Designing an antibody Fv against a NifU family protein

Target sequence: MATQAALDHALDELRPGFQADGFEIHVASIEAGDVVVVRIQHRPDACEECLIPDDMLTAMLETVMRRVAPEVAAVALEHETIDG

Starting Fv: VH: DVQLQESGPSLVKPSQTLSLTCSVTGDSVKKIPDSWIRKFPGNRLEYMGYVYHESFEAYNPSLKSRISITRDTSKNQYYLDLNSVTTEDTATYYCANVDLKYWGQGTLVTVSA VL: DIVLTQSPATLSVTPGNSVSLSCRASQSVRNNLHWYQQKSHESPRLLIKAASTLESGIPSRFSGSGSGTDFTLSINSVETEDFGMYFCQQTHDIVFTFGGGTKLEIK

The two are predicted to dock like this:
């Protein structure tokens, strides 16, 4: 398995688009069974309607992660509201 | 609410590029990434692809490098280009949001010599 | 690609009777399967998302069940307005695919 930092760097090209919509994304952990946990932080002013549904986000993130680490079995999403 | 409307030619010759525009209007136009779907004669649907934040794109492999979806956020428009068309590309073309809740009314494109 | 196989291709039913439409996936899609209705000269309409969640505004006579590879759309007491095409669609993989459709027609 690639390192958490390497997987987080795989999100770099996506990050500006999420940030423009009011979301922060990062790899929070790598769990048993090669599951990568990606945390999506929602700012108070986030465009909630701009975020595609979780099943589609998961598919997109798995595709991006597997470009760096083909062994990634799944991405799990964690949503968190952050104070502004 | 969100409204989507397809526009473009209704007739395209083989080997040419099919170019369609999806115009998005409504209260929350920024929130809807665009996708393209087509319906062939005989009622078969094909999800053609979508783009997200211009940094991620997903295309049906059956269309390989023939398809391009782009957008102009200043005009709230999404564009479909399908290169090197054949009569097999005759279909009704829809734009829709990525989770397919909002659809345009569709535009029939015939590919004929 | 994940292939979705719908059966039957055509289903003839008398209004008032109940029907079930099948969608079978070539590999597990978990619950990432959605059902659409398309009537003549209309755009498709979302009926069921995530295998079993009824979309707002859709009559309760529609229901969905299944997970993994085998999915069912059920219509209890079919009404004349229900005739048309029904499609399943998966979003498990980034290459979204539709099933071939089931035509529901009056017997």
């Amino acid at each position: 398995m690639a390192t958490q930092a390497a997987l987080d760097h795989a999100l770099d090209e996506l990050r500006p688009g999420f940030q423009a919509d009011g979301f922060e994304i990062h790899v929070a952990s790598i769990e048993a069974g090669d599951v990568v946990v990606v945390r999506i932080q929602h700012r108070p002013d986030a465009c909630e309607e701009c975020l595609i549904p979780d099943d589609m986000l998961t598919a997109m993130l798995e595709t991006v992660m597997r470009r760096v680490a083909p062994e990634v079995a799944a991405v799990a999403l964690e949503h968190e509201t952050i104070d502004g | 609410d969100v409204q989507l409307q397809e526009s473009g030619p209704s007739l395209v010759k083989p080997s040419q590029t099919l170019s369609l525009t999806c115009s998005v209007t409504g209260d929350s136009v920024k929130k809807i990434p665009d996708s393209w779907i087509r319906k062939f004669p005989g009622n078969r649907l094909e999800y053609m692809g979508y783009v997200y934040h211009e940094s991620f794109e997903a295309y049906n492999p059956s269309l390989k490098s023939r398809i391009s979806i782009t957008r102009d956020t200043s005009k709230n428009q999404y564009y479909l280009d399908l290169n090197s068309v054949t009569t097999e590309d005759t279909a009704t073309y829809y734009c829709a949001n990525v989770d397919l809740k909002y659809w345009g009314q569709g535009t029939l494109v015939t590919v004929s010599a | 690609d994940i292939v979705l196989t719908q059966s039957p291709a055509t289903l003839s039913v008398t209004p008032g009777n109940s029907v079930s439409l099948s969608c079978r996936a070539s590999q597990s899609v978990r619950n990432n399967l959605h059902w659409y209705q398309q009537k003549s000269h209309e755009s498709p309409r979302l009926l069921i998302k995530a295998a079993s969640t009824l979309e707002s505004g859709i009559p309760s006579r529609f229901s969905g069940s299944g997970s993994g590879t085998d999915f069912t759309l059920s219509i209890n007491s079919v009404e004349t307005e229900d005739f048309g095409m029904y499609f399943c669609q998966q979003t498990h993989d980034i290459v979204f695919t539709f099933g071939g459709g089931t035509k529901l027609e009056i017997k």

The target is a NifU family protein from the bacterial candidate phyla. All structures and binding effects here are computed; none is measured. Binder residues carry H: for heavy chain or L: for light chain, target residues have no prefix, and numbering is sequential along each chain.

The site spans two helical stretches and the region around Cys50 and Ile52. Heavy-chain CDR2 meets Gly17, Phe18 and Asp21 on one stretch, and Met60 and Val64 on the other. Both CDR3 loops touch Met56, while L:His34 and L:Thr91 hydrogen-bond to Asp55. Each mutant is built on the current lead, initially the starting Fv, and compared with it.

1. The swaps are L:Asn32 to Phe, L:His92 to Arg and L:Ile94 to Val. The asparagine rests against Asp55, the histidine grazes Ala59, and the isoleucine contacts Ala59 and Thr63. Together they render the binder more potent in the prediction, and this mutant becomes the current lead. L:Phe32 adds Thr58, L:Val94 keeps only Ala59, and L:Arg92 forms a salt bridge with Glu62, though near the like-charged Arg66. The bridge and the broader ring may both contribute.

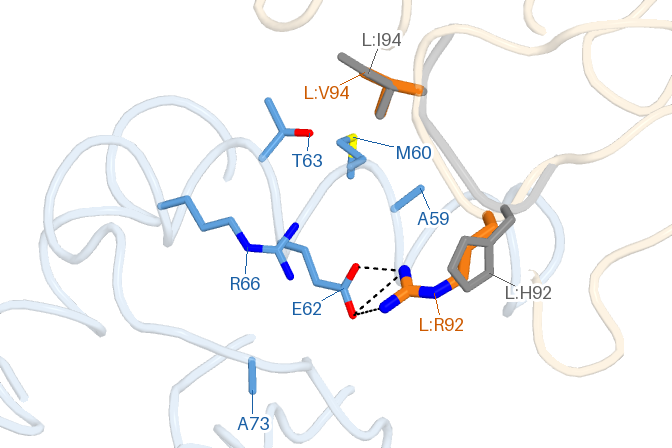
L:Ile94 to Val and L:His92 to Arg near Ala59, Glu62, Thr63 and Arg66, with old side chains gray, new ones orange and target residues blue. Each close-up shows one of several predicted models, with close polar atoms joined by dashes; some don't hold up in repeat predictions, and the text doesn't count them.

2. Next come H:Ser55 to Tyr, L:Arg30 to Lys and L:Phe96 to Tyr. The serine brushes Glu13 and Leu14, the arginine brushes Thr58 and Glu62, and the phenylalanine lies against Met56. The model reports impaired binding. H:Tyr55 meets Glu13, L:Lys30 has no lasting contact, L:Tyr96 keeps Met56, and H:Ser28 gains a hydrogen bond to Glu49. These contacts do not explain the decline.

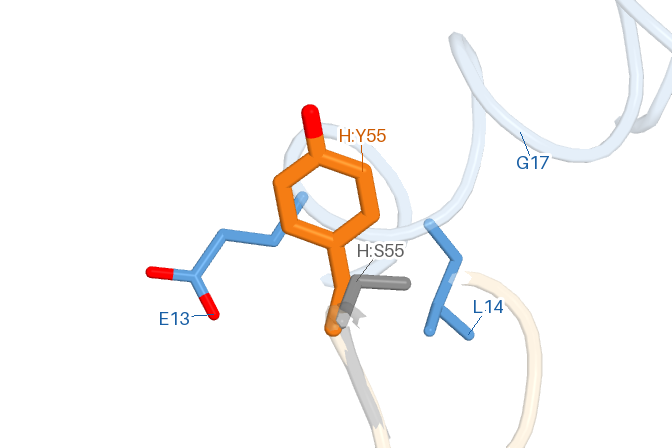
H:Ser55 to Tyr, shown with Glu13, Leu14 and Gly17.

3. This mutant combines H:His53 to Tyr, H:Phe56 to Leu, L:Thr91 to Met and L:Phe96 to Met. The histidine hydrogen-bonds to Asp21 and the Gly17 backbone, and H:Phe56 covers Met60, Thr63 and Val64. Both light-chain residues touch Met56, and the threonine also bonds to Asp55. By the model's reckoning, this is a far weaker binder than the current lead. No reliable complex emerges, perhaps because several anchors change at once.

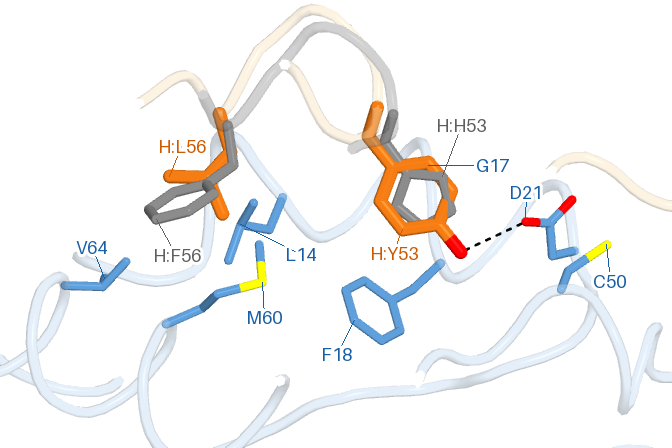
H:His53 to Tyr and H:Phe56 to Leu, with Gly17, Phe18, Asp21, Met60 and Val64.

4. H:Phe56 to Ser is paired with L:His34 to Glu, replacing the ring over Met60 and Val64 and a hydrogen-bond partner of Asp55. Of the two designs, the current lead is predicted to bind far better. The mutant cannot be placed with confidence. Serine offers little nonpolar surface, and glutamate would probably repel Asp55.

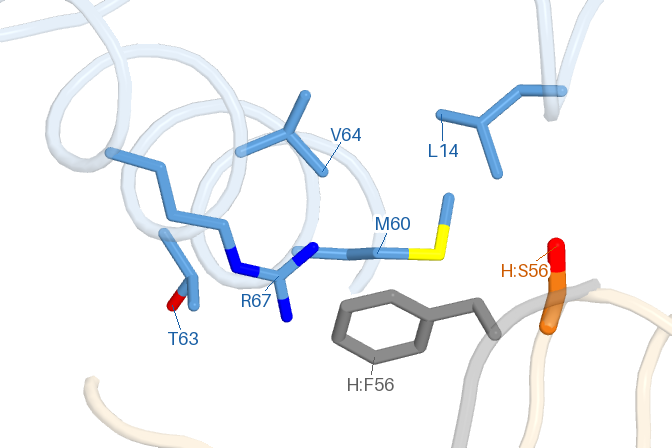
H:Phe56 to Ser beside Met60, Thr63 and Val64.

5. Here we have H:Tyr52 to Leu, H:His53 to Arg and L:His34 to Val. The tyrosine contacts Phe18, Ile52 and Met60 and hydrogen-bonds to the backbone of Cys50 and Ile52; the histidines bond to Asp21 and Asp55 respectively. The bottom line is much poorer predicted binding. H:Arg53 makes a salt bridge with Asp21, but H:Leu52 only skims Leu14 and Phe18, L:Val34 loses Asp55, and H:Val98 leaves Met56. One new ion pair apparently cannot repay those losses.

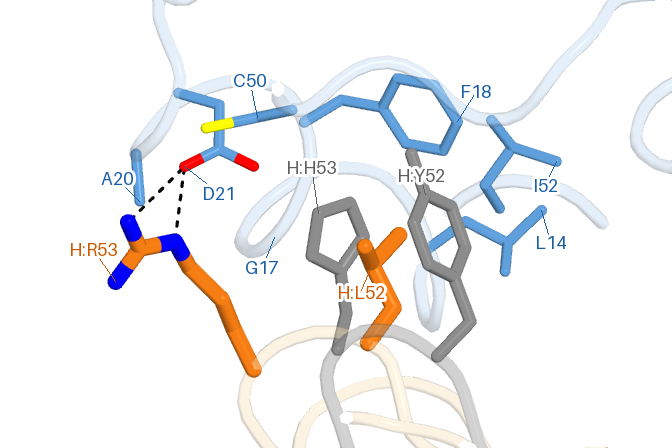
H:His53 to Arg and H:Tyr52 to Leu, with Leu14, Phe18, Asp21 and Ile52.

6. The swaps are H:Tyr50 to Trp, H:Ser55 to Gly, L:Arg92 to Tyr and L:Val94 to Arg. The heavy-chain pair lightly touch Met60 and Glu13/Leu14 respectively, the arginine pairs with Glu62, and the valine sits on Ala59. With these changes, the modelled interaction is severely undermined. H:Trp50 reaches Ile52, Met56 and Met60, and L:Arg94 meets Thr63. However, the Glu62 bridge and the H:His53 bond to Asp21 disappear, which may outweigh the added packing.

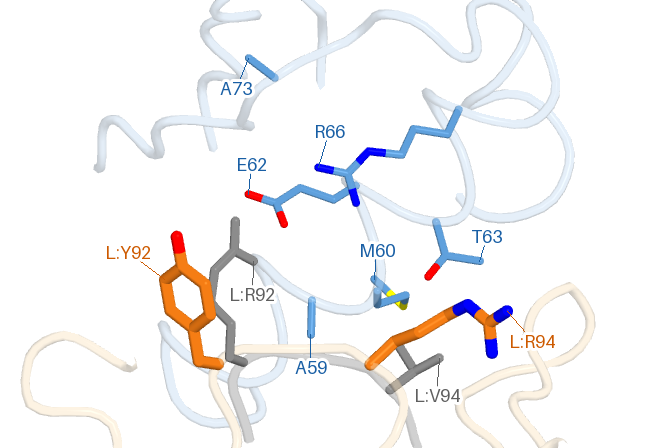
L:Val94 to Arg and L:Arg92 to Tyr near Ala59, Glu62, Thr63 and Arg66.

7. Now consider H:Tyr52 to His, L:Arg92 to Lys and L:Asp93 to Glu. The tyrosine lies among Phe18, Ile52 and Met60, the arginine bridges to Glu62, and the aspartate grazes Ala59. The swaps render the binder less potent in the prediction. H:His52 trades its packing for a hydrogen bond to Asp21, while L:Lys92 and L:Glu93 merely brush Ala59. Lysine keeps the charge without the bridge, suggesting that arginine's reach and shape matter.

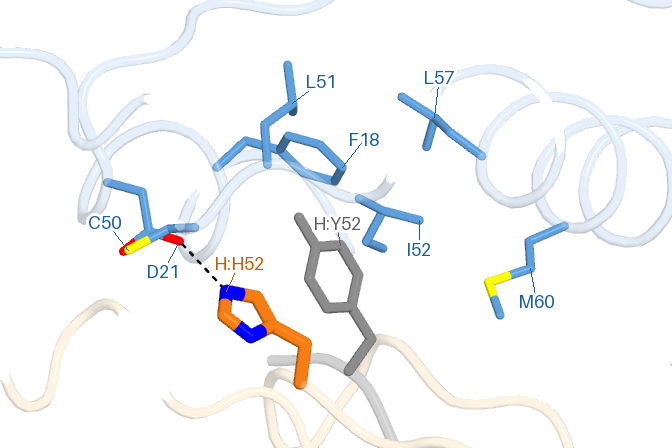
H:Tyr52 to His among Phe18, Asp21, Ile52 and Met60.

8. This mutant carries H:His53 to Tyr, H:Ser55 to Asn and H:Asp99 to His. The histidine engages Gly17, Phe18 and Asp21, the serine skims Glu13 and Leu14, and the aspartate contacts Pro53 and Met56. The model reports greatly impaired binding. H:Tyr53 preserves the histidine's contacts, H:Asn55 bonds to the Glu13 backbone, and H:His99 keeps only Pro53. So large a drop is not evident from the contacts.

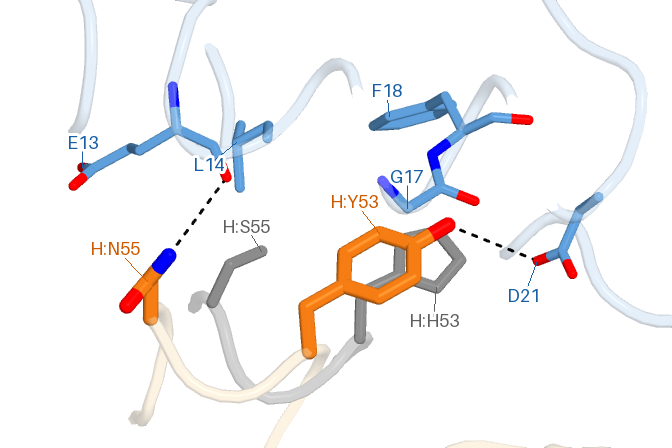
H:His53 to Tyr and H:Ser55 to Asn, with Glu13, Gly17, Phe18 and Asp21.

9. The swaps are H:Lys30 to Arg, H:Ser55 to Val, H:Asp99 to Gly and L:Phe96 to Leu. The lysine has no stable partner, the serine grazes Glu13 and Leu14, the aspartate meets Pro53 and Met56, and the phenylalanine meets Met56. By the model's reckoning, this is a stronger binder, and it becomes the current lead. H:Arg30 reaches Cys47, H:Val55 settles against Glu13 and Leu14, and L:Leu96 retains Met56. H:Gly99 makes little contact, H:Tyr52 loses its Cys50 bond, and H:His53 leaves Phe18. The new packing may help, as may shedding an acid near an acidic target.

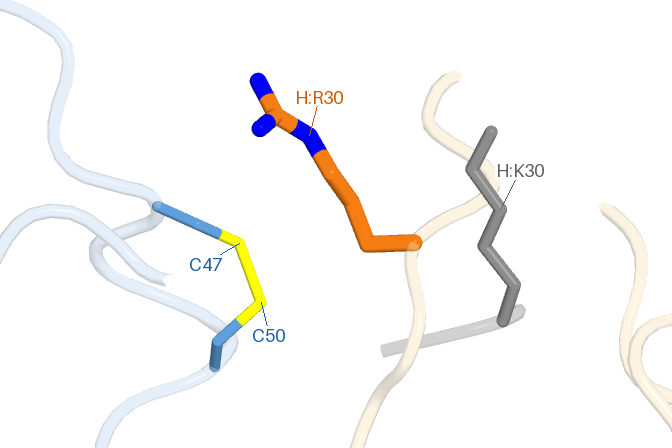
H:Lys30 to Arg beside Cys47 and Cys50.

10. Next are H:Arg30 to Val, H:Val55 to His, L:Phe32 to Lys and L:Val94 to Phe. In order, the old residues touch Cys47, Glu13/Leu14, Asp55/Thr58 and Ala59. Of the two designs, the current lead is by far the better predicted binder. H:Val30 keeps Cys47 and L:Lys32 keeps Asp55, but H:His55 and L:Phe94 find no steady partner. H:Tyr52 also loses Met60, and H:Phe56 slips from Thr63 and Val64 toward Leu14. The new rings may fit poorly where valines sat.

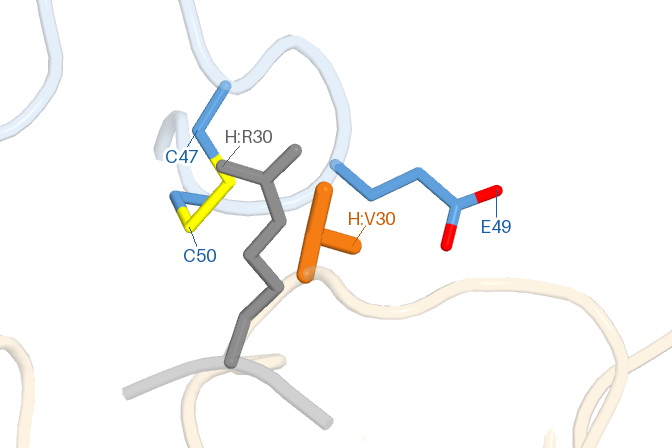
H:Arg30 to Val near Cys47, Glu49 and Cys50.

11. This mutant has H:Tyr50 to His, H:Tyr52 to Trp and H:His53 to Trp. The first tyrosine touches Met56, the second touches Phe18, Ile52 and Met60, and the histidine bonds to Gly17 and Asp21. The bottom line is essentially unaffected predicted binding, so the current lead stays. H:Trp52 adds Leu14 and Gly17, H:Trp53 rests on Gly17 and Ala20 without the hydrogen bonds, and H:His50 loses Met56. Wider aromatic packing seems to offset the losses.

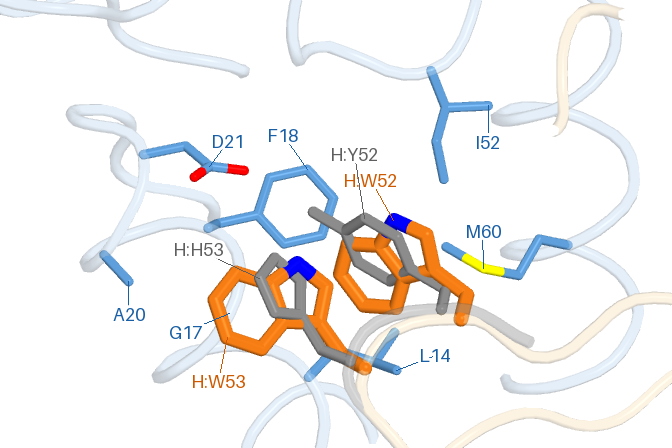
H:Tyr52 to Trp and H:His53 to Trp, with Gly17, Phe18, Ala20 and Asp21.

12. The swaps are H:Ile32 to Leu, H:Pro33 to Val, H:Tyr52 to Leu and H:Phe56 to Met. The isoleucine grazes Glu49, the proline touches Cys50, and the two rings flank Met60. With these changes, the computed interaction is undermined. H:Leu32 gains Cys50 and Leu51, but H:Val33 disengages. H:Leu52 and H:Met56 both reach Leu14 while losing Ile52 and Thr63 respectively, and H:His53 loses its hydrogen bonds. Nonaromatic side chains may support this loop less well.

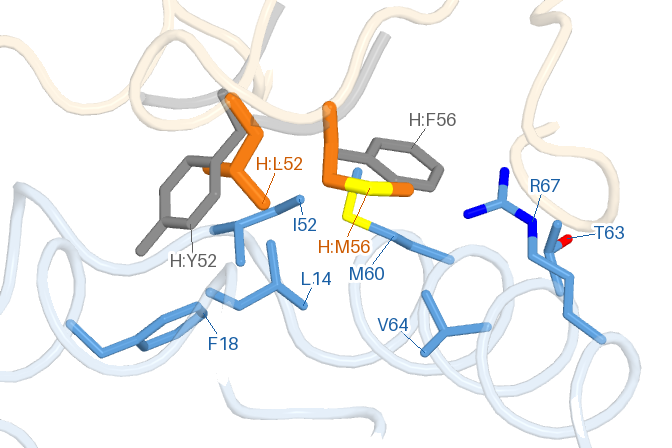
H:Phe56 to Met and H:Tyr52 to Leu, with Leu14, Phe18, Met60 and Val64.

13. Here the set is H:Ser28 to Gly, H:Tyr52 to Phe, H:Phe56 to Ile and L:Asp93 to Arg. The serine brushes Glu49 and the aspartate Ala59; both rings contact Met60, with H:Phe56 extending to Thr63 and Val64. The swaps render the binder much less potent in the prediction. H:Gly28 makes no contact, H:Phe52 loses Met60, H:Ile56 misses Thr63 and Val64, and L:Arg93 lies near Arg66. Thinner packing and charge repulsion are both plausible causes.

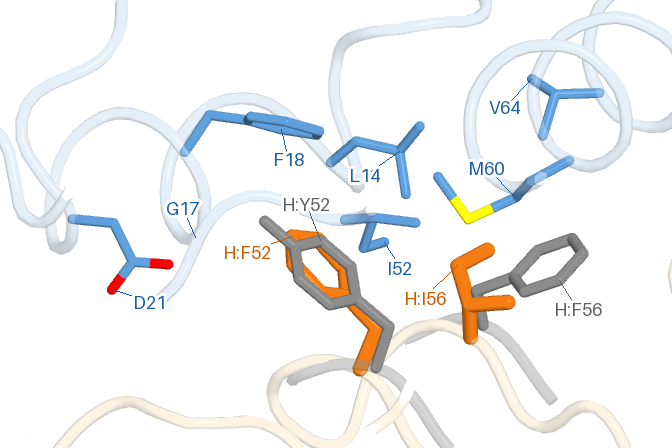
H:Tyr52 to Phe and H:Phe56 to Ile, with Leu14, Phe18, Ile52 and Met60.

14. H:Pro33 to Tyr is paired with H:Val98 to Leu. The proline touches Cys50, and the valine touches Ile52 and Met56. The model reports improved binding, making this the current lead. H:Leu98 keeps both partners, while H:Tyr33 has no steady contact. H:Lys31 gains Glu49, H:Tyr52 and H:Val55 gain Gly17, and H:Val55 leaves Glu13. Leucine may fill its space better, or the tyrosine may act indirectly by reshaping its loop.

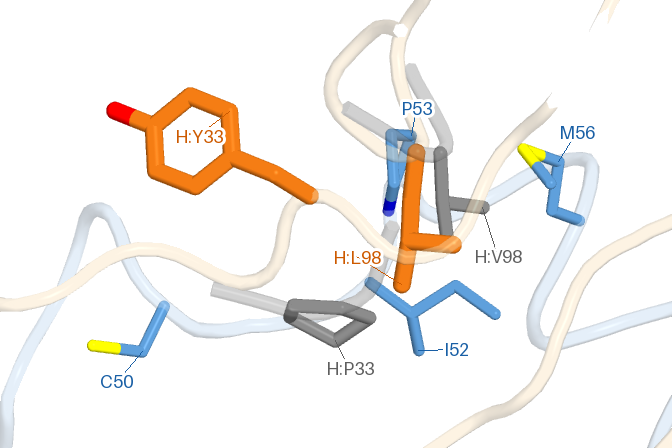
H:Val98 to Leu and H:Pro33 to Tyr, with Cys50, Ile52, Pro53 and Met56.

15. The swaps are H:Tyr50 to Glu, H:Gly99 to Glu and L:Phe32 to Leu. The tyrosine rests on Met56, the glycine skims Pro53, and the phenylalanine covers Asp55 and Thr58. By the model's reckoning, this is a far weaker binder than the current lead. No dependable binding arrangement is found. Two added acids probably suit neither the nonpolar Met56 patch nor nearby Asp55.

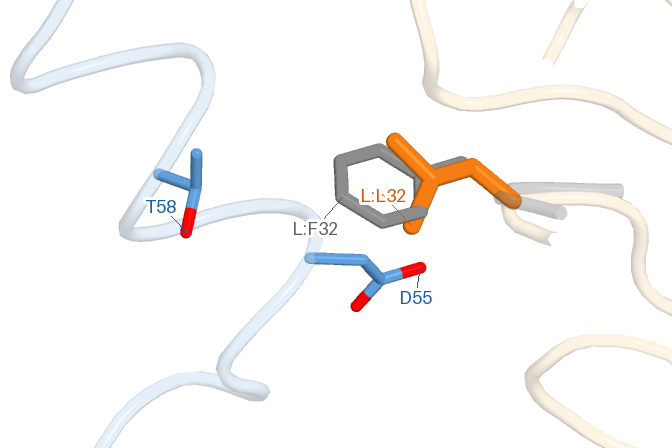
L:Phe32 to Leu beside Asp55 and Thr58.

The best design overall is mutant 14, which also carries the swaps of mutants 1 and 9. It is predicted to bind far better than the starting Fv, and its modelled interface is confident.

Final Fv: VH: DVQLQESGPSLVKPSQTLSLTCSVTGDSVRKIYDSWIRKFPGNRLEYMGYVYHEVFEAYNPSLKSRISITRDTSKNQYYLDLNSVTTEDTATYYCANLGLKYWGQGTLVTVSA VL: DIVLTQSPATLSVTPGNSVSLSCRASQSVRNFLHWYQQKSHESPRLLIKAASTLESGIPSRFSGSGSGTDFTLSINSVETEDFGMYFCQQTRDVVLTFGGGTKLEIK

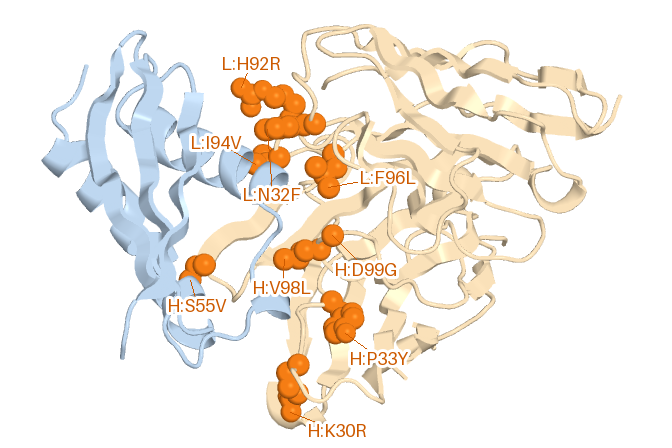
The final complex, with the target pale blue, the binder pale orange and side chains that differ from the start as orange spheres.

What does this target want? The predictions favor a nonpolar core with well-placed polar partners, although swaps always came in groups, so individual credit remains an inference. Large aromatics suit H:52, over Gly17, Phe18 and Met60, where tyrosine serves and tryptophan appears tolerated. They also suit H:56, where phenylalanine spans Leu14, Met60, Thr63 and Val64. H:Leu98 and H:Tyr50 cover Met56, L:Phe32 covers Asp55 and Thr58, and compact valines fit H:55 and L:94.

The target's acids are favorably met by L:His34 and L:Thr91 at Asp55, L:Arg92 at Glu62, H:Lys31 at Glu49 and H:His53 at Asp21, though that last bond seems replaceable by packing. The predictions argue against smaller side chains at H:52 or H:56, new acids near Asp55 and Met56, further positive charge beside Arg66, and giving up the Glu62 salt bridge.